Side-chain requirements of a minibinder for a DUF1573 domain-containing protein

The surface covered by the binder consists mostly of loops, one rich in basic residues and another carrying acidic ones, with an adjoining patch of strand. It belongs to a DUF1573 domain-containing protein from Cytophagales, and the sequence shown may represent one domain of that protein.

Target sequence: MKSLKGTALIMLIALLIGSGFTNHKKTKQPLHIQIKTILKARELWVNLTFSNQSKQPIYLNKLDIGMSPRLMNKLFLVKEGGQEIAYTGVMVKRRTPTLEDFVLLEPGKSVKTSIRLDQSYAFKPGKHRYIIQYSHYHGSPNDESILNEFTSNPYSFSFSAVPK

Starting design, a helical minibinder of 74 residues: MEELSEEERAERRRRLVKEFREKVEELIDRGLYEELEEAAREFMRRYPDLAPPARHIVQMLAGFYEELRRRLSQ

This is the structural model for those sequences.
């Protein structure tokens, strides 16, 4: 009965396409991430707030939430008109992390960070409009096979990079 | 009803990822980056459910060398 398998596959594909909007409620992540940009004397900064909205503690690697003076790895997806702006910053080599590399975010608690963005992405001279989203994978300090992707909502902003 | 415990399946996953990380570290120490790429692709093909953590390991441990290599070749 090969035609029956083909019919079931077609119905499953149509169901997935038609129900894509309703499935967004099923993927609520335990960490709520707020993002905004601030322009300071031609420097573009990102302010992040990470809020634990679950009943479980969450470990967050300090470098993965921007607890450093500058970006040490790619944390953001930045786009202009649907095209990705390249990350041009450093990518720090890491060893297997220890507990001291993490902050422990208790249920209902938040942590705020602020990090400079303009030196680490290929922003264009002249006024351009961009969309930024935090998107990064977070590992467990106790189990390397567990990996959670945490994202923010997209955030739109304008920026005029200094000409080279 | 289940003959294998979830704990046993979780332990197998931890062991596979740990062994993969150790292989990645060895290949990096030996400067064998083409072999690293091949090993990572094979691991992800063989264990597709572990591809996200495997890719993350490669990005974390080899990303600095990859970026530096690109910068120096420009």
């Amino acid at each position: 009965m090969k035609s029956l398998k083909g019919t079931a596959l077609i119905m499953l594909i149509a169901l997935l396409i038609g129900s894509g909007f309703t499935n967004h409620k099923k993927t609520k992540q335990p960490l709520h991430i707020q993002i905004k940009t601030i322009l300071k004397a031609r420097e573009l900064w990102v302010n992040l707030t990470f809020s634990n909205q679950s009943k479980q503690p969450i470990y967050l690697n300090k470098l993965d939430i921007g607890m450093s003076p500058r970006l040490m790895n790619k944390l953001f997806l930045v786009k202009e008109g649907g095209q990705e702006i390249a990350y041009t910053g450093v990518m720090v080599k890491r060893r297997t992390p220890t507990l001291e590399d993490f902050v422990l975010l208790e249920p209902g608690k938040s942590v705020k960070t602020s990090i400079r963005l303009d030196q680490s992405y290929a922003f264009k001279p002249g006024k351009h409009r961009y969309i930024i989203q935090y998107s990064h994978y977070h590992g467990s300090p106790n189990d390397e096979s567990i990996l959670n992707e945490f994202t923010s909502n997209p955030y739109s902003f304008s920026f005029s990079a200094v000409p080279k | 009803m289940e003959e294998l415990s979830e704990e046993e399946r979780a332990e197998r996953r931890r062991r596979l990822v740990k062994e993969f990380r150790e292989k990645v570290e060895e290949l990096i120490d030996r400067g064998l980056y083409e072999e690293l790429e091949e090993a990572a692709r094979e691991f992800m093909r063989r264990y597709p459910d572990l591809a996200p953590p495997a890719r993350h390991i490669v990005q974390m441990l080899a990303g600095f060398y990859e970026e530096l290599r690109r910068r120096l070749s420009q």

At the outset, helix 1 of the binder meets the acidic loop: Arg14 and Arg21 form salt bridges with target Asp143 and Glu144, respectively, and Val17 rests against target Glu144 and Ser145. In helix 3, Pro53, His56 and Met60 contact target Ser145, Leu147 and Arg94, in that order, while Phe64 and Tyr65 in the following loop lie against target Lys93. All structures and effects on binding described here are computed predictions, not laboratory measurements. Each design introduces binder mutations into the running best, initially the starting design.

(1) The p.Glu25Arg variant is predicted to bind the target less well than the starting design. Binder Glu25, in helix 1, only grazes target Thr96, and with arginine there the binder cannot be placed reliably. A long, positively charged side chain may be unwelcome beside the target's basic loop.

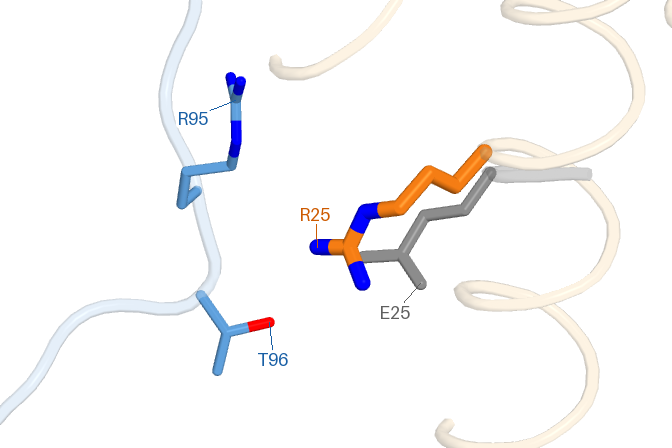
Mutation p.Glu25Arg overlaid on the earlier pose near target Arg95 and Thr96, with the old side chain gray, the new one orange and target residues blue. Throughout, dashed lines are the polar contacts of just the one model drawn; the text counts only contacts that most of the models share.

(2) With p.Leu50Ala, predicted engagement with the target fades. Leu50 lies in a binder loop and makes marginal contact with target Ser145; the variant has no well-defined binding mode. So small a contact hardly explains the loss, although leucine might also help to shape the loop.

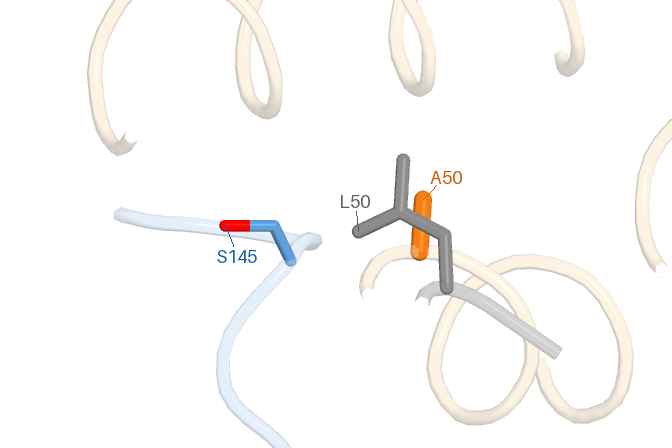
Mutation p.Leu50Ala overlaid on the earlier pose, beside target Ser145.

(3) Comparing p.Arg14Tyr, p.Ile57His and p.Phe64Met together with the running best, the predicted advantage goes to the running best. Before mutation, binder Arg14 pairs with target Asp143, Ile57 in helix 3 brushes target Glu144, and Phe64 leans on target Lys93. No dependable complex emerges afterwards. Tyrosine cannot supply the salt bridge, but the three effects are inseparable here.

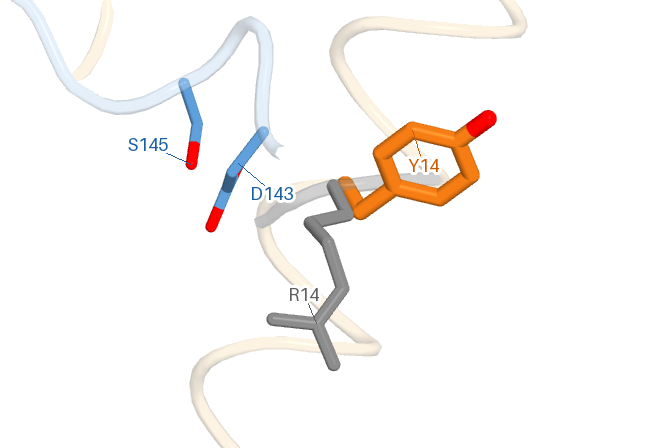
Mutation p.Arg14Tyr overlaid on the earlier pose, with target Asp143 and Ser145.

(4) The p.Glu25Asp variant is predicted to bind far better. Where glutamate scarcely meets target Thr96, aspartate forms a hydrogen bond with it. The binder also shifts, bringing its His56 against target Tyr137. Since the charge is unchanged, the gain plausibly comes from geometry, with a side chain shorter by one methylene holding the carboxylate in a more suitable place. This design becomes the running best, and Asp25 is carried forward.

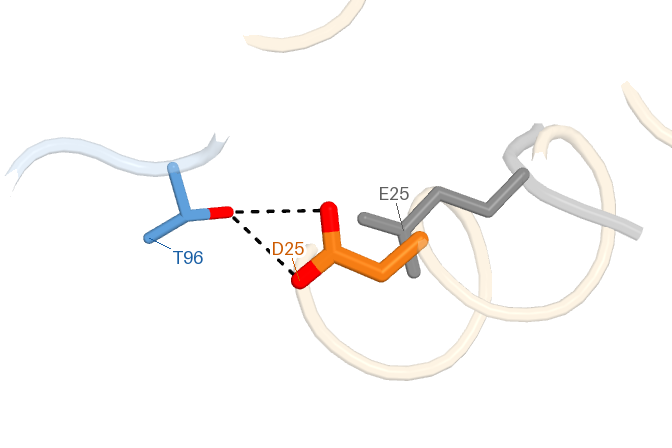
Mutation p.Glu25Asp with target Thr96.

(5) With p.Met60Asn, modelled engagement falls sharply. In the running best, binder Met60 extends from helix 3 across target Arg94 and Pro97, whereas the variant finds no convincing placement. Flexible, nonpolar methionine probably suits the proline ring and the aliphatic stem of arginine better than a short polar amide does.

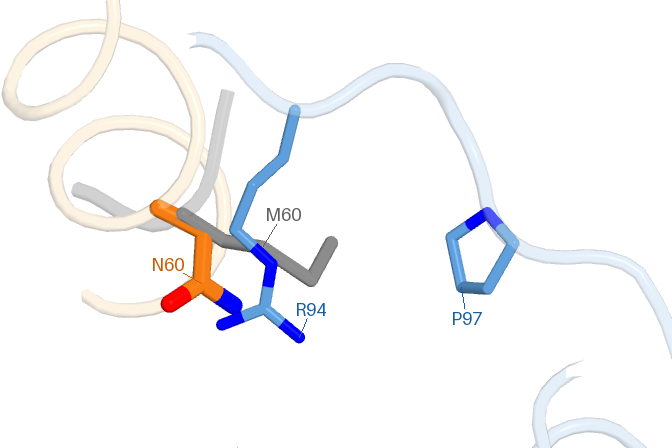
Mutation p.Met60Asn overlaid on the earlier pose, with target Arg94 and Pro97.

(6) Between the design bearing p.Pro52His, p.His56Ile and p.Met60Tyr and the running best, prediction strongly favors the latter. All three sites lie in helix 3, where Pro52 skims target Leu147, His56 sits against target Tyr137 and Leu147, and Met60 covers target Arg94 and Pro97. The new contacts cannot be established. Reshaping two packing residues at once may spoil the fit, though no single mutation can be blamed.

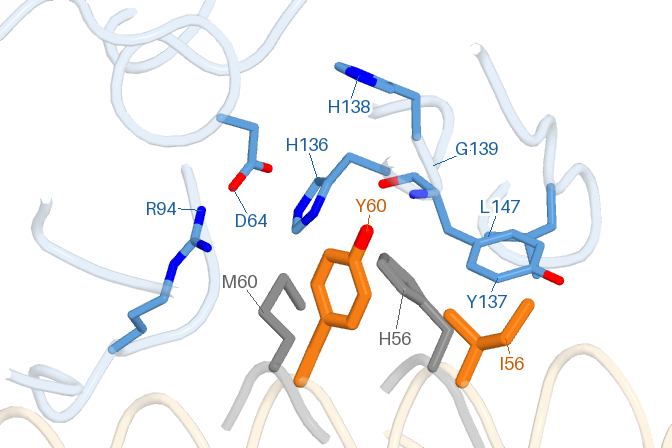
Mutations p.Met60Tyr and p.His56Ile overlaid on the earlier pose, among target residues including Arg94, Tyr137 and Leu147.

(7) The variant combining p.Arg13Met, p.Pro52Asp and p.Met60Phe is expected to bind far worse. Binder Arg13, in helix 1, and Pro52 lightly touch target Ser145 and Leu147, respectively, while Met60 has firmer contact with the basic loop. The variant's position is unresolved. Every replacement of Met60 so far accompanies a large loss, suggesting a preference for methionine, although neither aromatic residue is tested alone.

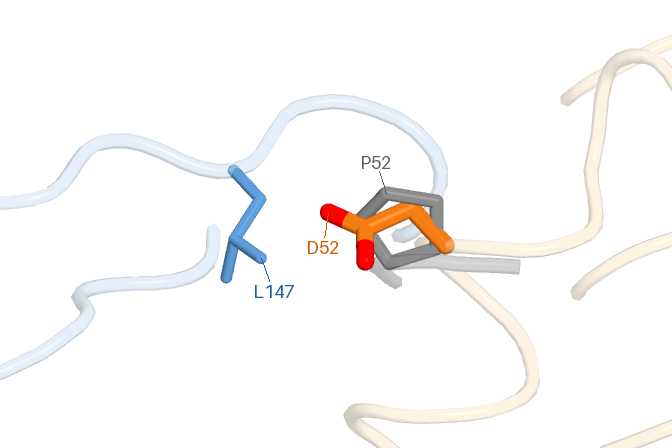
Mutation p.Pro52Asp overlaid on the earlier pose, beside target Leu147.

(8) With p.Arg12Glu, computed engagement weakens greatly. Neither residue at this helix 1 position holds a steady target contact, yet the binder moves. Its Asp25 trades the hydrogen bond to target Thr96 for a salt bridge with target Lys93, and its Arg21 loses packing on target Glu144 while gaining a hydrogen bond to the backbone of target Arg94. Binder Met60 leaves target Pro97, and binder Tyr33 meets target Lys5. The charge reversal seems to act indirectly, and the new contacts apparently fail to compensate for those lost.

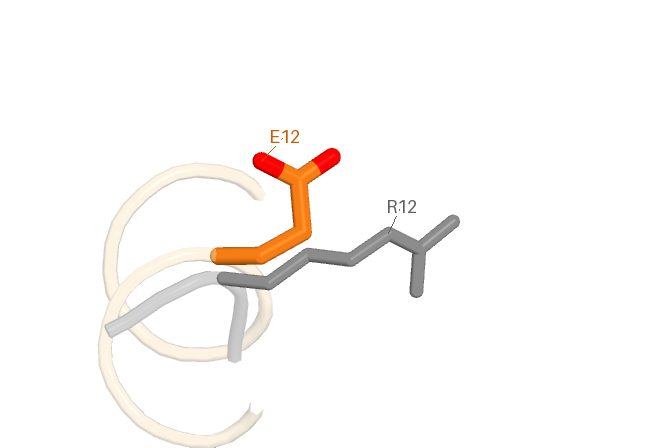
Mutation p.Arg12Glu, with the old binder overlaid on the new pose and no target residue close enough to draw.

(9) Setting p.Phe64Gly against the running best gives the running best a large predicted advantage. The binder's Phe64 ring lies along target Lys93, whereas glycine keeps no lasting contact and the binder shifts. In this sequence background, the aromatic packing appears to be lost with nothing in its place.

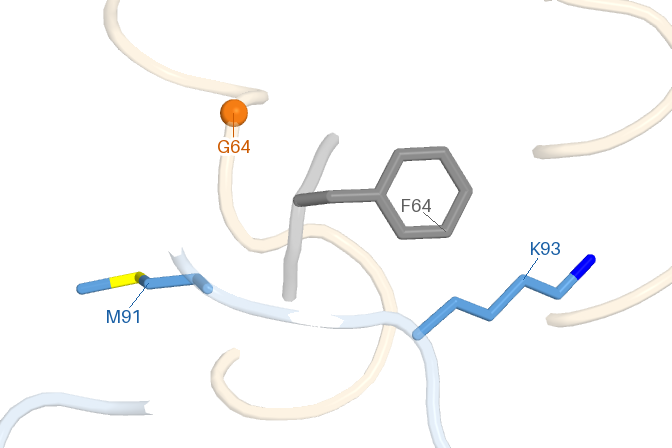
Mutation p.Phe64Gly with target Met91 and Lys93.

(10) The p.Val17Tyr variant is predicted to bind much less well. Binder Val17 fits against target Glu144 and Ser145, and tyrosine leaves the complex without a credible arrangement. Helix 1 probably passes too close to the acidic loop here to accommodate a large ring.

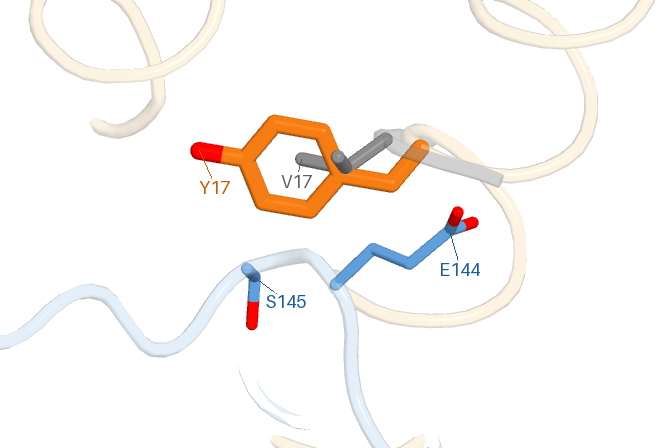
Mutation p.Val17Tyr overlaid on the earlier pose, with target Glu144 and Ser145.

(11) With p.Leu50Phe, expected engagement drops steeply. The binder's leucine makes only glancing contact with target Ser145, and the variant cannot be positioned with confidence. Because both smaller alanine and bulkier phenylalanine fare worse, leucine's shape may support the binder loop; the target contacts alone do not account for it.

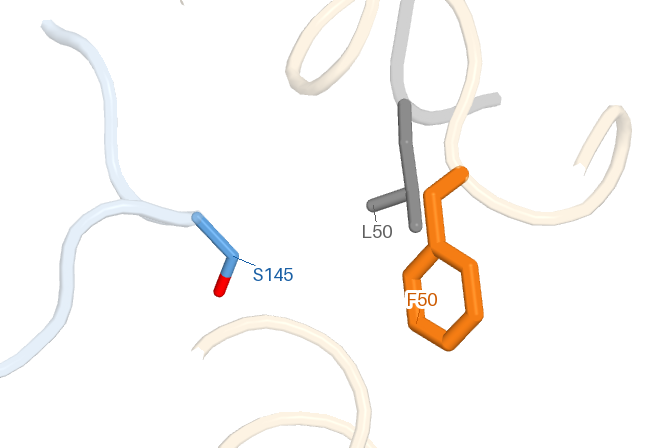
Mutation p.Leu50Phe overlaid on the earlier pose, beside target Ser145.

(12) When p.Arg14Lys, p.Arg21Lys and p.Phe64Leu are jointly weighed against the running best, the running best leads by a wide predicted margin. Binder Arg14 rests on target Asp143, Arg21 contacts target Thr96 and forms a salt bridge with target Glu144, and Phe64 adjoins target Lys93. No trustworthy placement follows the mutations. Lysine retains the charge but lacks arginine's flat, hydrogen-bonding guanidinium group, which may matter, although the change at position 64 could also be responsible.

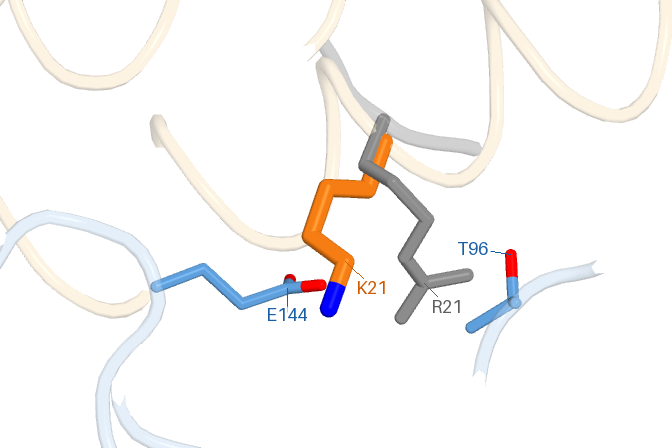
Mutation p.Arg21Lys overlaid on the earlier pose, with target Thr96 and Glu144.

(13) The variant carrying p.Val24Ala, p.Phe64Gly and p.Gln74Leu is predicted to bind better. Binder positions 24, in helix 1, and 74, at the C terminus, have no steady target contact before or after. As the binder shifts, Phe64's packing on target Lys93 gives way to a backbone-to-backbone hydrogen bond between Gly64 and target Met91. Binder Met60 gains a similar bond with target Arg94 but leaves target Pro97, and binder Arg21 loses its packing against target Glu144. Glycine may let the main chains approach, but since it is strongly unfavorable alone in design 9, the benefit seems to require one or both companions. All three mutations pass into the new running best.

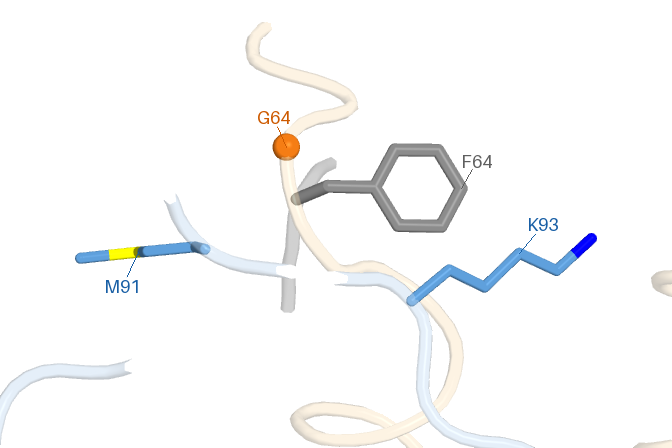
Mutation p.Phe64Gly in this design, with target Met91 and Lys93.

(14) With p.Tyr65Asp, predicted engagement remains about the same. Binder Tyr65 has by now no persistent target contact, whereas aspartate lies against target Lys93 and forms a salt bridge with it as the binder shifts. The cost of removing water from both charges may offset their attraction. The mutation is not retained.

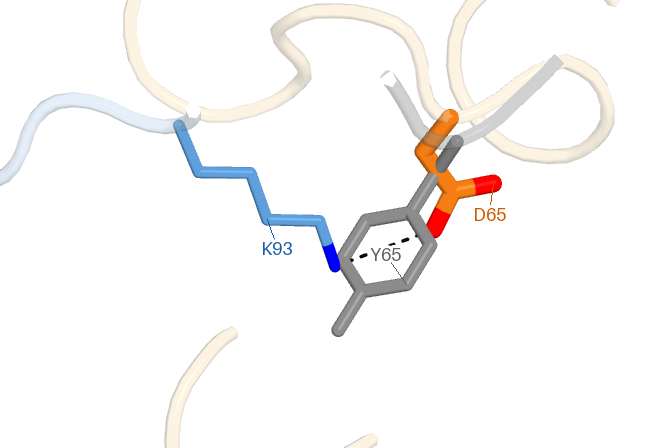
Mutation p.Tyr65Asp with target Lys93.

(15) For p.His56Leu versus the running best, the computed advantage lies heavily with the running best. Binder His56 spans target Tyr137 and Leu147, but leucine keeps only the Leu147 contact. The binder moves, and its Arg21 loses a hydrogen bond to target Thr96. The flat imidazole ring seems to offer a fit to these strand residues that hydrophobicity alone cannot provide.

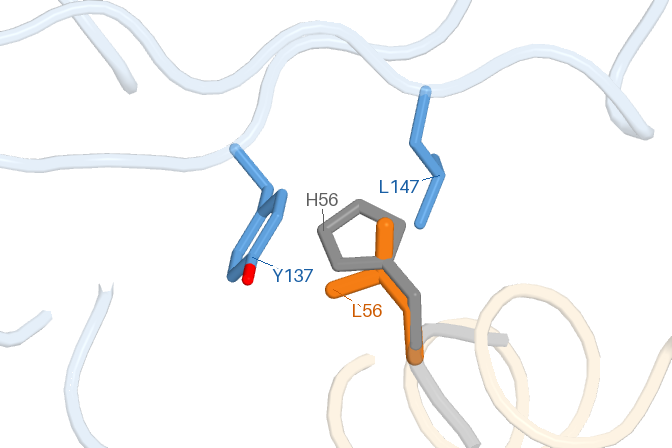
Mutation p.His56Leu with target Tyr137 and Leu147.

(16) The design with p.Pro52Ala, p.Leu61Tyr and p.Arg69Ser is predicted to bind worse. Binder position 52 keeps its faint contact with target Leu147. In helix 3, Leu61 lies against target Arg95, and tyrosine reaches target Arg94 as well. In helix 4, Arg69 rests on target Met91, a contact that serine does not maintain. That loss, or the accompanying shift of the binder, may outweigh the broader tyrosine contact, but the contributions are not isolated.

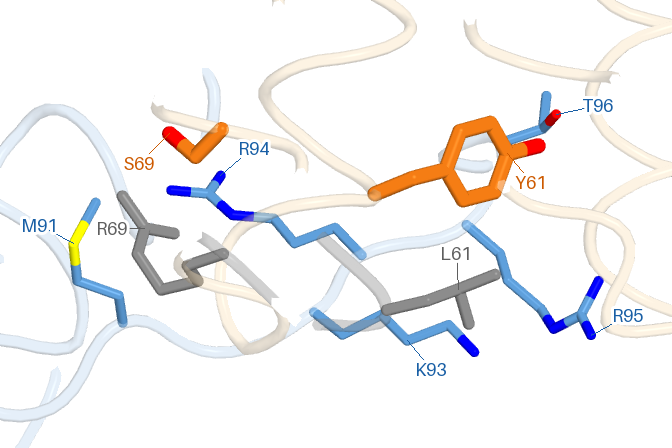
Mutations p.Leu61Tyr and p.Arg69Ser with target Met91, Lys93, Arg94, Arg95 and Thr96.

(17) With p.Ile28Ala, modelled engagement holds roughly steady. Binder Ile28, in helix 1, just reaches target Arg95, and alanine makes no regular contact. The binder resettles so that its Arg21 hydrogen-bonds to the backbone of target Arg95 and packs against target Glu144, while its Asp29 presses on target Arg95. These additions bring no clear predicted gain, and the running best is unchanged.

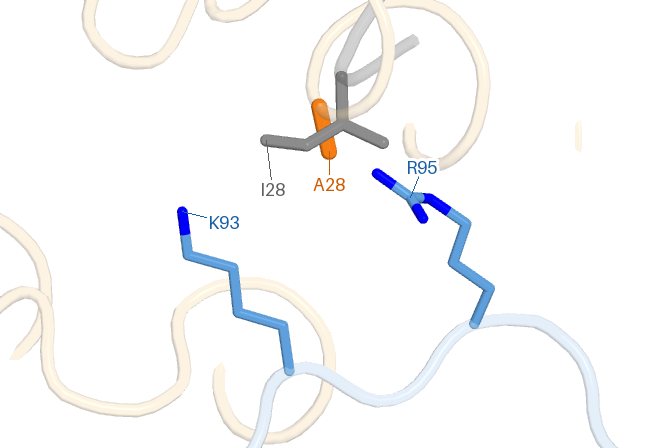
Mutation p.Ile28Ala with target Lys93 and Arg95.

(18) Comparing p.Arg13Gln with the running best, prediction favors the running best by far. Binder Arg13 has only a tenuous contact with target Ser145, yet the glutamine variant adopts no reliable binding mode. That contact explains little, although positive charge near the acidic loop may help, which would also fit the methionine replacement in design 7.

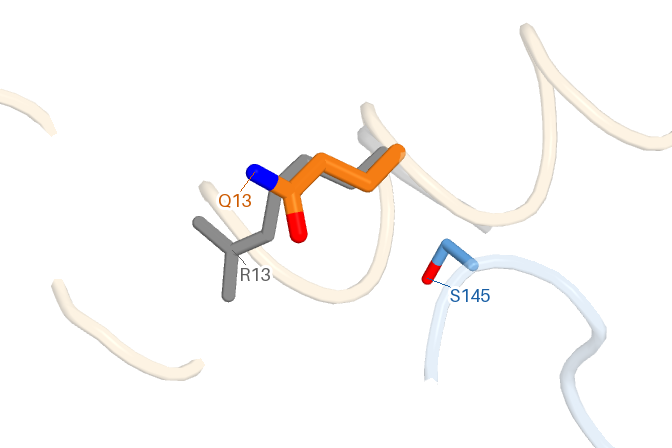
Mutation p.Arg13Gln overlaid on the earlier pose, beside target Ser145.

The best design overall is design 13, which carries p.Val24Ala, p.Glu25Asp, p.Phe64Gly and p.Gln74Leu. It is predicted to bind far better than the starting design, and its interface is modelled with confidence.

Final sequence: MEELSEEERAERRRRLVKEFREKADELIDRGLYEELEEAAREFMRRYPDLAPPARHIVQMLAGGYEELRRRLSL

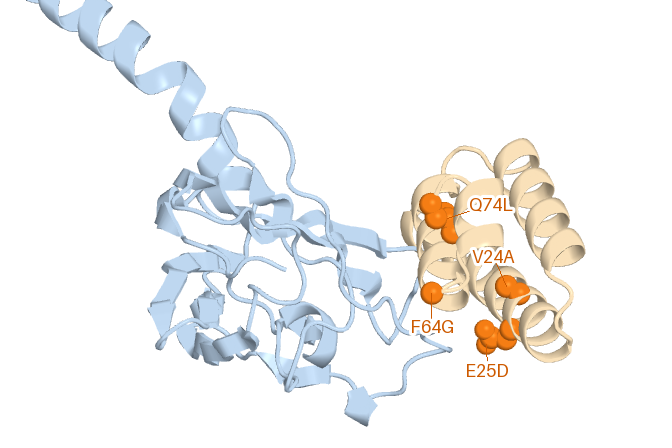
The whole final complex, with the target pale blue, the binder pale orange and side chains that differ from the start as orange spheres.

Taken together, the predictions favor a binder whose helix 1 complements both target loops. Towards the acidic loop, they favor Arg14 against target Asp143, a compact Val17 against target Glu144 and Ser145, and Arg21 linking target Glu144 to Thr96. Towards the basic loop, they favor short carboxylates: Asp25, the one improvement traced to a single mutation, hydrogen-bonds to target Thr96, and the unvaried Asp29 pairs with target Arg95.

In helix 3, the preferred side chains are a histidine ring at position 56 against target Tyr137 and Leu147, and a flexible methionine at position 60 along target Arg94. Nonpolar Pro53, Ile57 and Leu61 add packing on target Ser145, Glu144 and Arg95, respectively. Further along the binder, the Gly64 backbone and the long Arg69 side chain engage target Met91, although glycine is favored only in the design that also has Ala24 and Leu74.

The predictions argue against arginine at binder position 25, a bulky ring at 17, leucine at 56 and a short polar residue at 60. They also counsel keeping binder Arg12, Arg13 and Leu50, despite their sparse or absent target contacts, and they do not reward an added salt bridge or packing contact in every case.